# Side-chain changes in a nanobody directed at a DUF3269 family protein

The target was a DUF3269 family protein, or possibly one domain of it.

Target sequence: MNTFHLYNAAEEKVMIVRETDGGYNMRGFPQSHFSHIDNFFTYAEFNEYKAIHNLMYAEELGSQISIFDM

The binder was a 124-residue nanobody (VHH), with this starting sequence: EVQLVESGGRLVRTGGSLRLSCAASGFTFRLYVMGWFRQAPGKEREVVAAISLNGGKTWHADFVKGRFTISRDNAKNTVYLQMNSLKPEDTAVYYCAAGLHFDLAKLEGGYKYWGQGTQVTVSS

Computed backbone of the complex, before any changes:
Amino acid sequence: MNTFHLYNAAEEKVMIVRETDGGYNMRGFPQSHFSHIDNFFTYAEFNEYKAIHNLMYAEELGSQISIFDM
Amino acid sequence: EVQLVESGGRLVRTGGSLRLSCAASGFTFRLYVMGWFRQAPGKEREVVAAISLNGGKTWHADFVKGRFTISRDNAKNTVYLQMNSLKPEDTAVYYCAAGLHFDLAKLEGGYKYWGQGTQVTVSS
Repeated sequence: MNTFHLYNAAEEKVMIVRETDGGYNMRGFPQSHFSHIDNFFTYAEFNEYKAIHNLMYAEELGSQISIFDM
Repeated sequence: EVQLVESGGRLVRTGGSLRLSCAASGFTFRLYVMGWFRQAPGKEREVVAAISLNGGKTWHADFVKGRFTISRDNAKNTVYLQMNSLKPEDTAVYYCAAGLHFDLAKLEGGYKYWGQGTQVTVSS
């Protein structure tokens, strides 16, 4: 079972995600802007939702700064 | 090109009913919170109702509670406003809007895309 978290641009944990058949069950944390999310997303929808909201995997934390922002 | 197109606004008598529709295109509709707003002449635009991605959460302003119901059909990329027991005070241009977060759905600034509006007129 693949369970992981997503983080917002402020590097706060905002979502717990559980892979299931054909996609992901995603649940937003109560103190986040995602608190009303408790939905199944297909793989394509997950990728689009993550992009729309600039959500990051844990391994992406600290790697968002480009050389142009330094 | 993102479009939100409202329809169904017309003249109705006090006590009547009306259903507004808002057809969405150019974005993945089911990933967005949807809301209805209204603006009467000389007044600020105000939130009427909002609905979450899968319709699991809805919110309605107190001045329409029990009379208006927001709903959505994600297969048809459409959000609806069922308006019952209409009053002259409900006369306004009604706008649909799409936003990112349900906790911001009561705020005009919580919405990214806007329709052009449909006129509802309620006569005595």

The target site comprised a loop (Ser32, His33, Phe34, His36, Ile37), a strand (Asp38 to Phe41) and a helical face (Glu45, Glu48, Tyr49, Ile52, His53). Of the nanobody's binding loops, CDR1 lay mainly against the helix, CDR2 against the strand and loop, and CDR3 against the loop and target His53. Numbering is sequential along each chain and follows no antibody scheme.

All structures and binding effects described here were computed, and none was measured. Each design was compared with its parent, the best design up to that point.

## 1. T28K + D103S

Binder Thr28 and Asp103 had hydrogen-bonded to target Glu48 and His33, respectively. Replacing both was predicted to impair binding severely, and no reliable complex emerged. Loss of these polar anchors was a plausible cause, although their effects could not be separated.

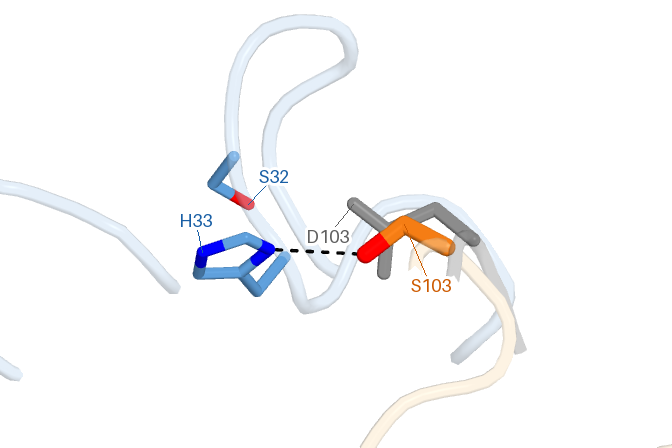
D103S is shown near target Ser32 and His33, with the old side chain in gray, the new one in orange and target residues in blue. The close-ups each come from a single predicted structure, whose polar contacts are dashed; the text goes by what most predictions agree on, which may be fewer bonds.

## 2. K57S + L104T

In the starting binder, Lys57 rested against target His36, and Leu104 against target His33. The changes were predicted to improve binding, and this design became the parent. Ser57 only grazed target His36 and Thr104 made no lasting contact, while binder His101 gained contact with target His53. That gain may have helped, but the contacts did not clearly explain the result.

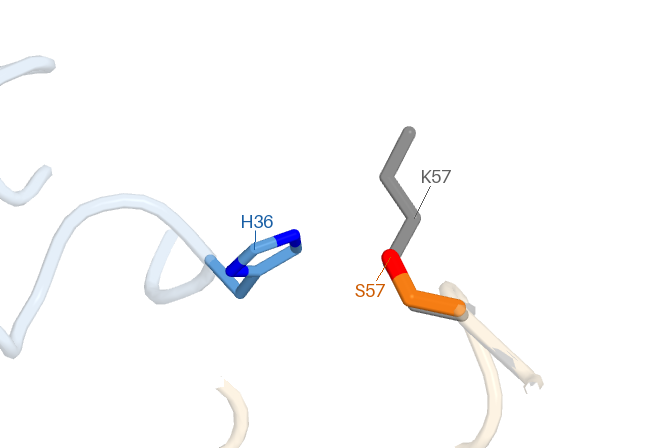
K57S is shown beside target His36.

## 3. V33P + H101S + T104L

Binder His101 had touched target His33, Phe34 and His53 and hydrogen-bonded to the His33 backbone; binder Val33 and Thr104 had no stable partners. Predicted binding was greatly impaired. Ser101 kept the backbone bond but lost the packing, while Leu104 regained target His33 and binder Asp103 bonded to target His36. The missing ring, or strain from proline, probably outweighed these gains.

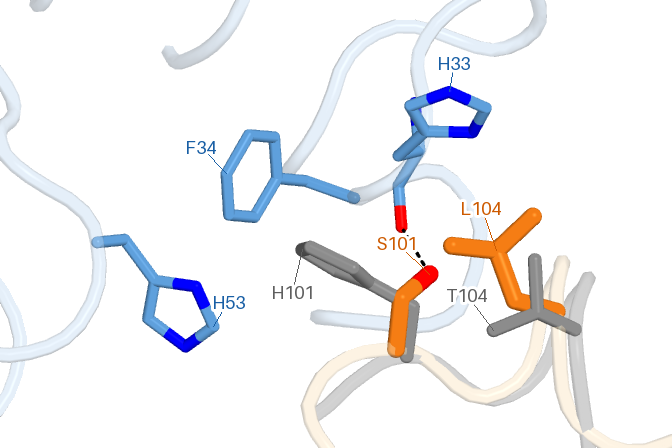
H101S and T104L are shown with target His33, Phe34 and His53.

## 4. S57Y + T104L + K106G

Of the three binder residues replaced, only Ser57 reached the target, brushing its His36. The combination improved predicted binding and was carried forward. Tyr57 packed against target His36 and Leu104 against target His33, although binder His101 lost target His53. Fuller coverage of the two loop histidines may have been responsible, but K106G could also have contributed.

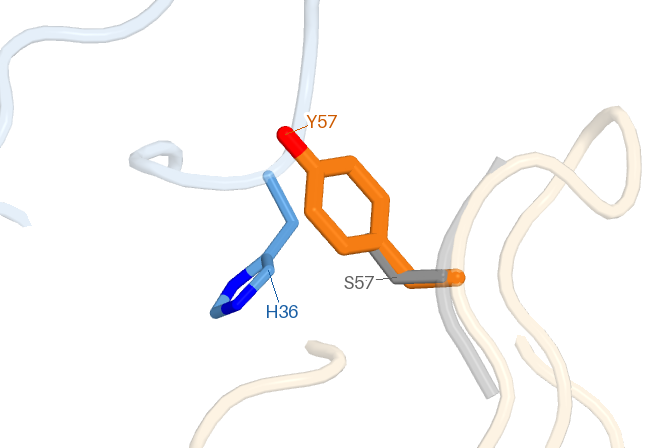
S57Y is shown next to target His36.

## 5. Y57S + F102L

Binder Tyr57 and Phe102 both lay against target His36. Their replacement was predicted to impair binding. Leu102 held that contact, Ser57 nearly lost it, and binder Leu31 gained target Ile52. Removing two aromatic rings probably left the histidine less well enclosed.

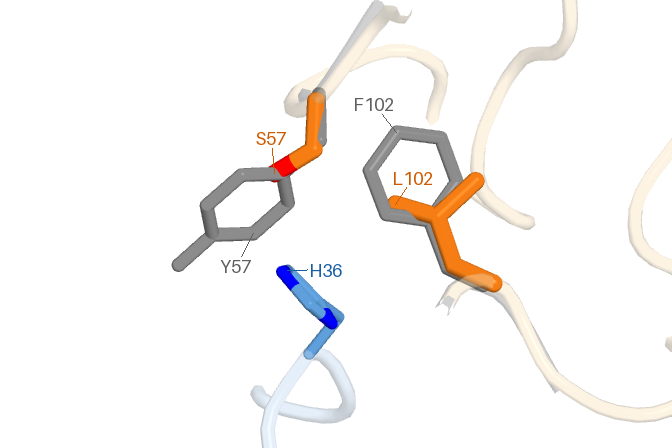
F102L and Y57S are shown around target His36.

## 6. R30N + L53V + N54L

Binder Arg30 had formed a salt bridge with target Glu45, and Leu53 had covered target Ile37 and Phe41. Binder Asn54, initially hydrogen-bonded to target Asn39, by now only skimmed it. A large impairment of binding was predicted, with no dependable pose. Losing a charge pair while shortening a hydrophobic side chain was a likely explanation.

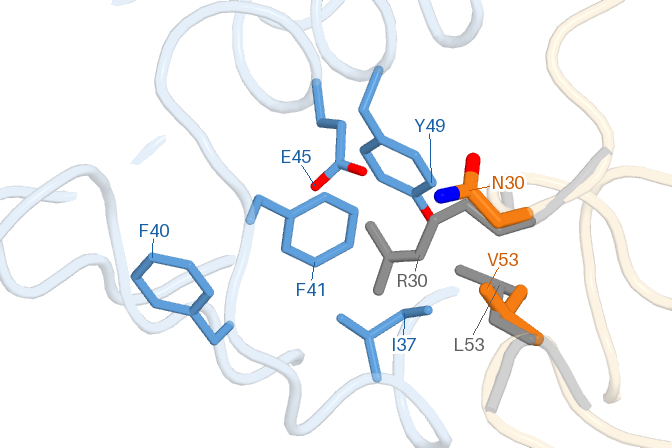
L53V and R30N are overlaid on the parent's pose, near target Ile37, Phe41 and Glu45.

## 7. G56R + F102L

Binder Gly56 had no regular partner, whereas Phe102 contacted target His36. This pair impaired predicted binding, even though Arg56 formed a salt bridge with target Asp38. Binder Asn54 also engaged target Asn39 and the Asp38 backbone, and Leu102 still met target His36. As in design 5, leucine may have been a poor substitute for a flat ring.

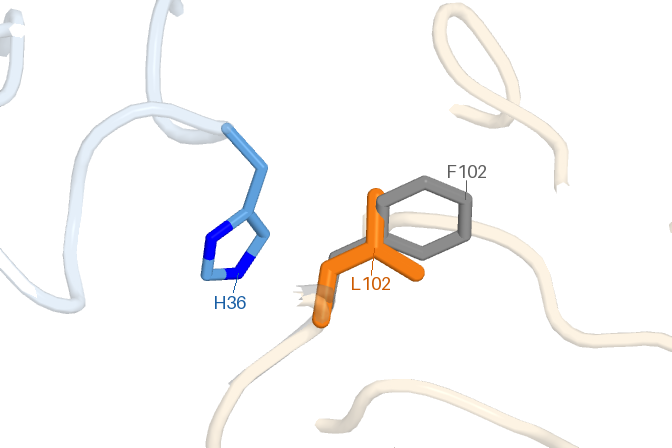
F102L is shown against target His36.

## 8. T28H + N54Y + H101Y

In the parent, Thr28 bonded to target Glu48, Asn54 grazed target Asn39, and His101 engaged target His33 and Phe34. The three larger side chains were predicted to impair binding markedly. His28 kept its bond, Tyr54 reached target Asn39 to Phe41, and Tyr101 traded the bond to the target His33 backbone for one to target His53. That trade, or crowding, may have cancelled the benefit of added contacts.

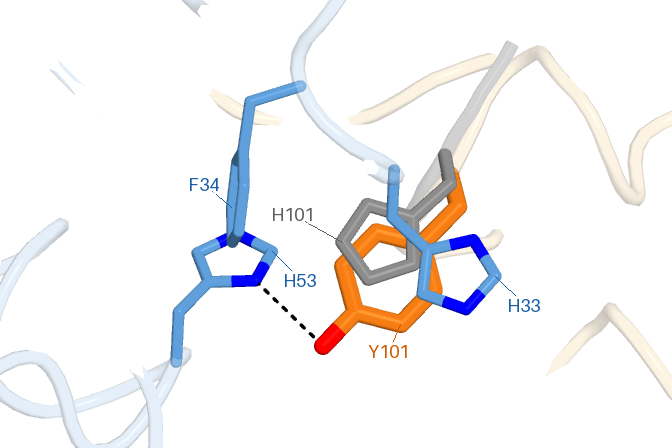
H101Y is shown among target His33, Phe34 and His53.

## 9. R30K + Y57F + D103G

Binder Arg30 had paired with target Glu45, Tyr57 had touched target His36, and Asp103 had bonded to target His33. Binding was predicted to be much impaired. Lys30 and Phe57 preserved their predecessors' contacts, but Gly103 made none. This pointed to the loss of Asp103, perhaps compounded by a more flexible CDR3, without isolating it.

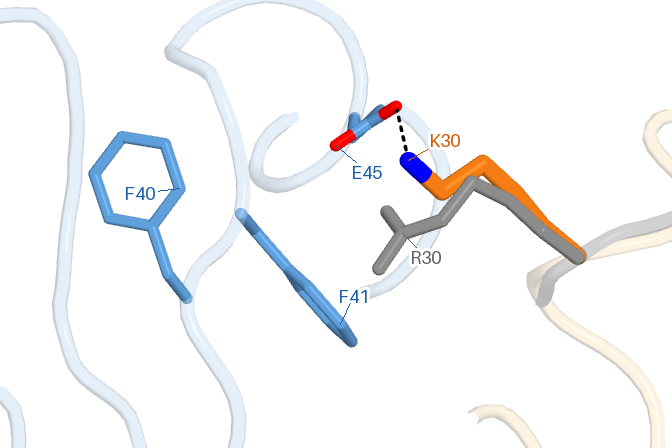
R30K is shown with target Phe40, Phe41 and Glu45.

## 10. T28K + R30N + L100R

Binder Thr28, Arg30 and Leu100 had met the target helix at Glu48, Glu45 and His53, respectively. Changing them together severely impaired predicted binding, and the nanobody could not be placed reliably. Disturbing so much of the helical contact at once probably accounted for this.

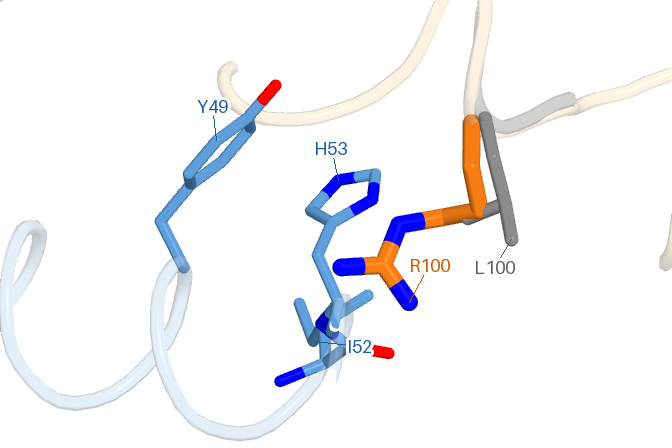
L100R is superimposed on the parent's pose beside target Tyr49, Ile52 and His53.

## 11. Y57S + G109S

Binder Tyr57 had leaned on target His36, while Gly109 had no persistent contact. The prediction was impaired binding. Neither serine engaged the target steadily, so the cost may have come from lost packing or from an altered CDR3 backbone.

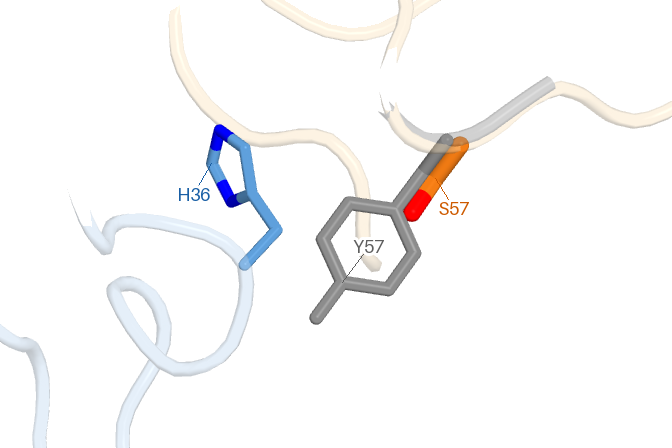
Y57S is shown near target His36.

## 12. L31G + Y57V

Binder Leu31 had nestled among target Phe41, Glu48 and Tyr49, and Tyr57 had adjoined target His36. These changes were predicted to impair binding strongly and left the pose uncertain. Glycine has no side chain and presumably left the largely hydrophobic patch between strand and helix unfilled, though Val57 may have added to the loss.

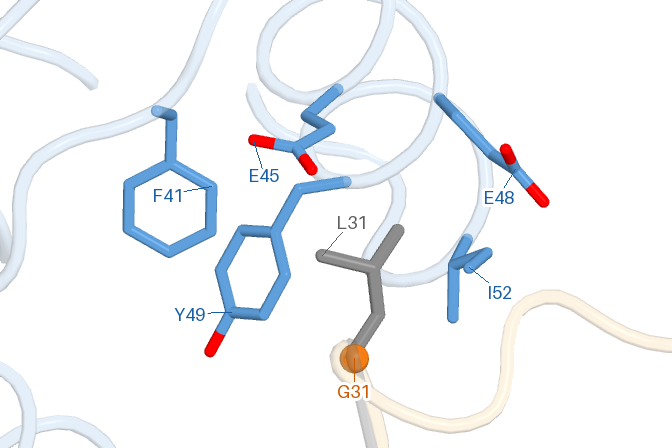
L31G is laid over the parent's pose, facing target Phe41, Glu48 and Tyr49.

## 13. N54T + H101N

Binder Asn54 had lightly touched target Asn39, and His101 had held target His33 and Phe34. The design showed a large impairment in predicted binding. Thr54 packed against target Asn39, but Asn101 lost the backbone bond and merely brushed target His33 and His53. The small amide apparently could not stand in for the histidine ring.

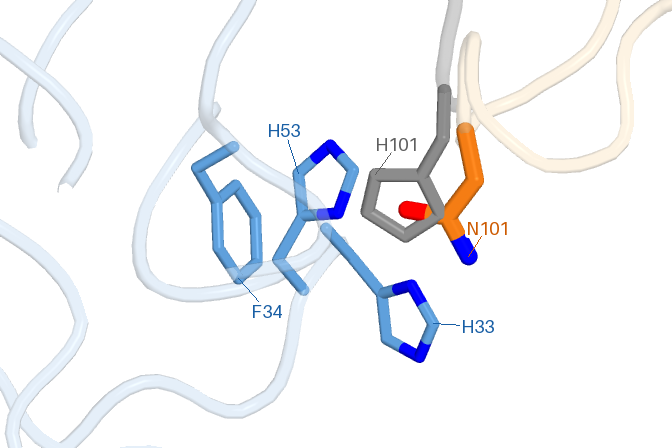
H101N is shown alongside target His33, Phe34 and His53.

## 14. L31N + L100R

Binder Leu31 had contacted target Phe41, Glu48 and Tyr49, and Leu100 had contacted target His53. Polar replacements were predicted to impair binding greatly, and no trustworthy complex was obtained. Burying an amide or a charge carries a desolvation cost, which these positions probably could not repay.

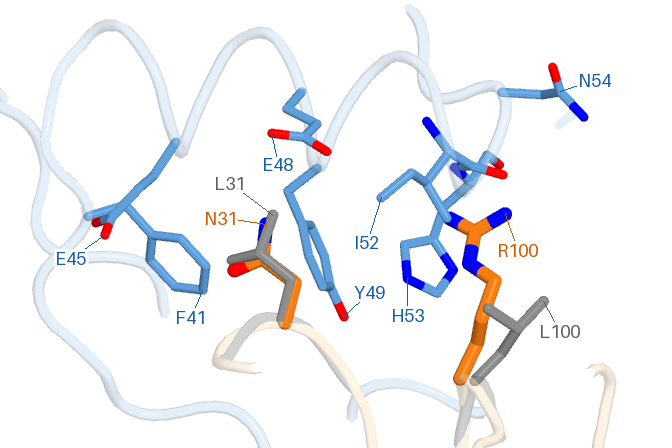
L100R and L31N are placed on the parent's pose near target Phe41, Tyr49, Ile52 and His53.

## 15. T28N + N54L + D103W

Binder Thr28 and Asp103 had bonded to target Glu48 and His33, with binder Asn54 just reaching target Asn39. Predicted binding was sharply impaired, and the pose was unresolved. Tryptophan may have been too bulky for the aspartate's place, although the other changes could not be excluded as causes.

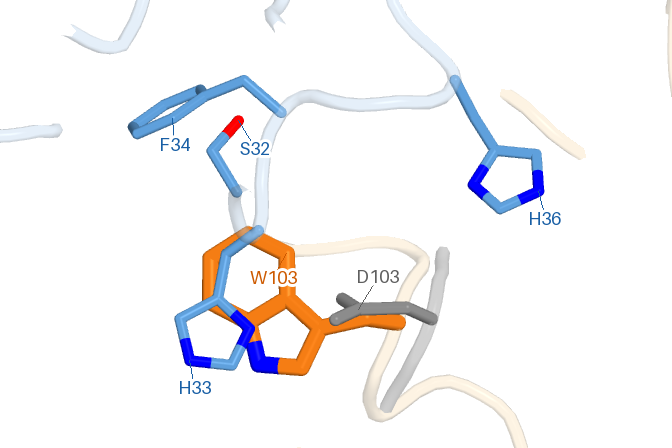
D103W is overlaid on the parent's pose with target Ser32, His33, Phe34 and His36.

## 16. G56R + Y57S + G110N

Neither binder glycine had a stable contact, while Tyr57 lay on target His36. Together the changes were predicted to improve binding, and the design became the parent. Arg56 grazed target Asp38, and Ser57 packed against target His36. Binder Asn54 bonded to the target Asp38 backbone, and binder Leu31 added target Glu45 and Ile52. A subtle reseating may have made the tyrosine dispensable, but no single change could be credited.

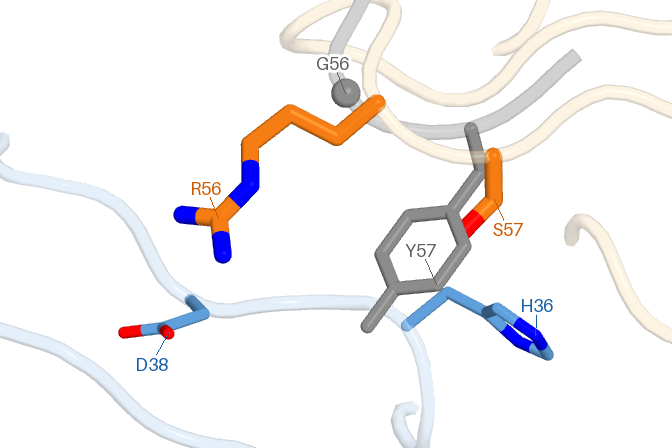
Y57S and G56R are shown with target His36 and Asp38.

## 17. R56N + S57M + L100V

Binder Arg56 had skimmed target Asp38, while Ser57 and Leu100 met target His36 and His53. A major impairment of binding was predicted. Met57 and Val100 kept those partners, but Asn56 only brushed target His36, and binder Asn54 lost its backbone bond. A shifted CDR2 or the shorter reach of valine could have been responsible.

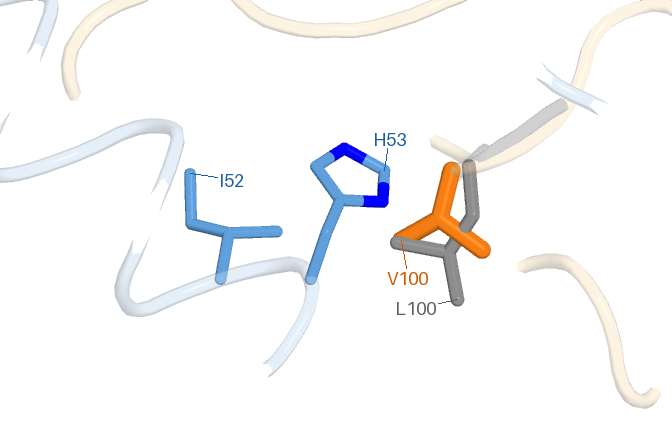
L100V is shown beside target Ile52 and His53.

## 18. T28N + L53I + H101S

In the parent, Thr28 bonded to target Glu48, Leu53 covered target Ile37 and Phe41, and His101 engaged target His33 and Phe34. The set heavily impaired predicted binding. Asn28 switched to target Glu45, and Ile53 kept its packing and added target Asn39, but Ser101 scarcely reached target His33. Losing binder His101 was again the likeliest cause.

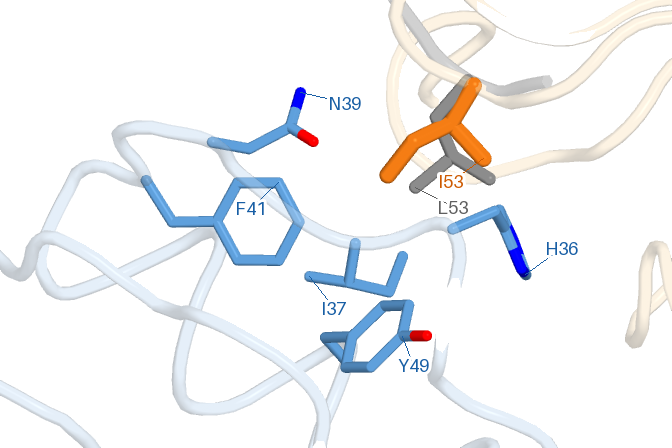
L53I is shown with target Ile37, Asn39 and Phe41.

## 19. T28N + R56G + N110E

Binder Thr28 had bonded to target Glu48, Arg56 had lightly met target Asp38, and Asn110 had no fixed partner. The changes were predicted to impair binding. Asn28 retained the bond, Gly56 and Glu110 made no lasting contact, and binder Asn54 lost the target Asp38 backbone. That bond had appeared both times Arg56 was introduced and vanished both times it was removed, suggesting that the arginine helped position CDR2.

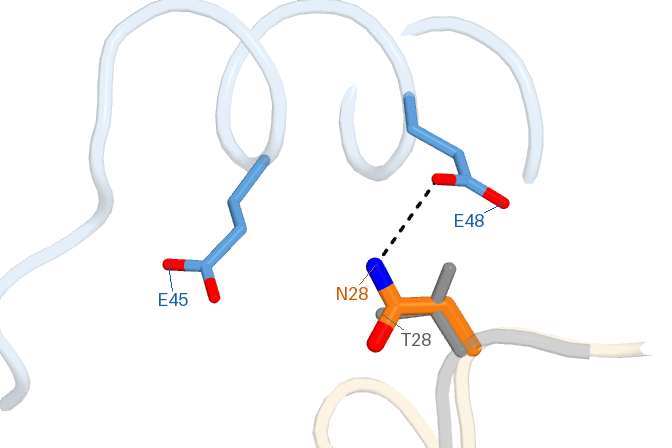
T28N is shown near target Glu45 and Glu48.

## Final design and target preferences

Design 16 was the best overall, with greatly improved predicted binding relative to the start. Its net changes were G56R + K57S + K106G + G110N.

Final sequence: EVQLVESGGRLVRTGGSLRLSCAASGFTFRLYVMGWFRQAPGKEREVVAAISLNGRSTWHADFVKGRFTISRDNAKNTVYLQMNSLKPEDTAVYYCAAGLHFDLAGLEGNYKYWGQGTQVTVSS

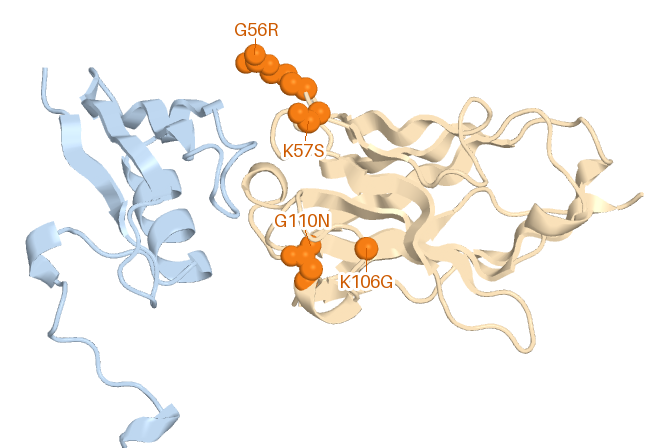
The final complex is shown with the target in pale blue, the binder in pale orange and side chains that differ from the start as orange spheres.

Because changes were always combined, preferences at single positions remained inferences. Along the target helix, the predictions favored binder Thr28 as a hydrogen-bond partner for target Glu48, and the positive Arg30 opposite target Glu45. They favored leucines at binder positions 31, 53 and 100, covering target Ile37, Phe41, Tyr49, Ile52 and His53.

At the target loop, they favored binder His101, which combined ring packing with a bond to the target His33 backbone, the aromatic Phe102 against target His36, and Asp103 bonded to target His33. At the strand, the preferred arrangement placed binder Arg56 near target Asp38, with binder Asn54 bonded to that residue's backbone. Binder positions 57 and 104 were more permissive, and the preference at 57 appeared to depend on accompanying changes.

The predictions disfavored designs that replaced binder His101 or Asp103, removed the Phe102 ring, or made the three leucines smaller or polar. Extra contacts elsewhere did not make up for such losses.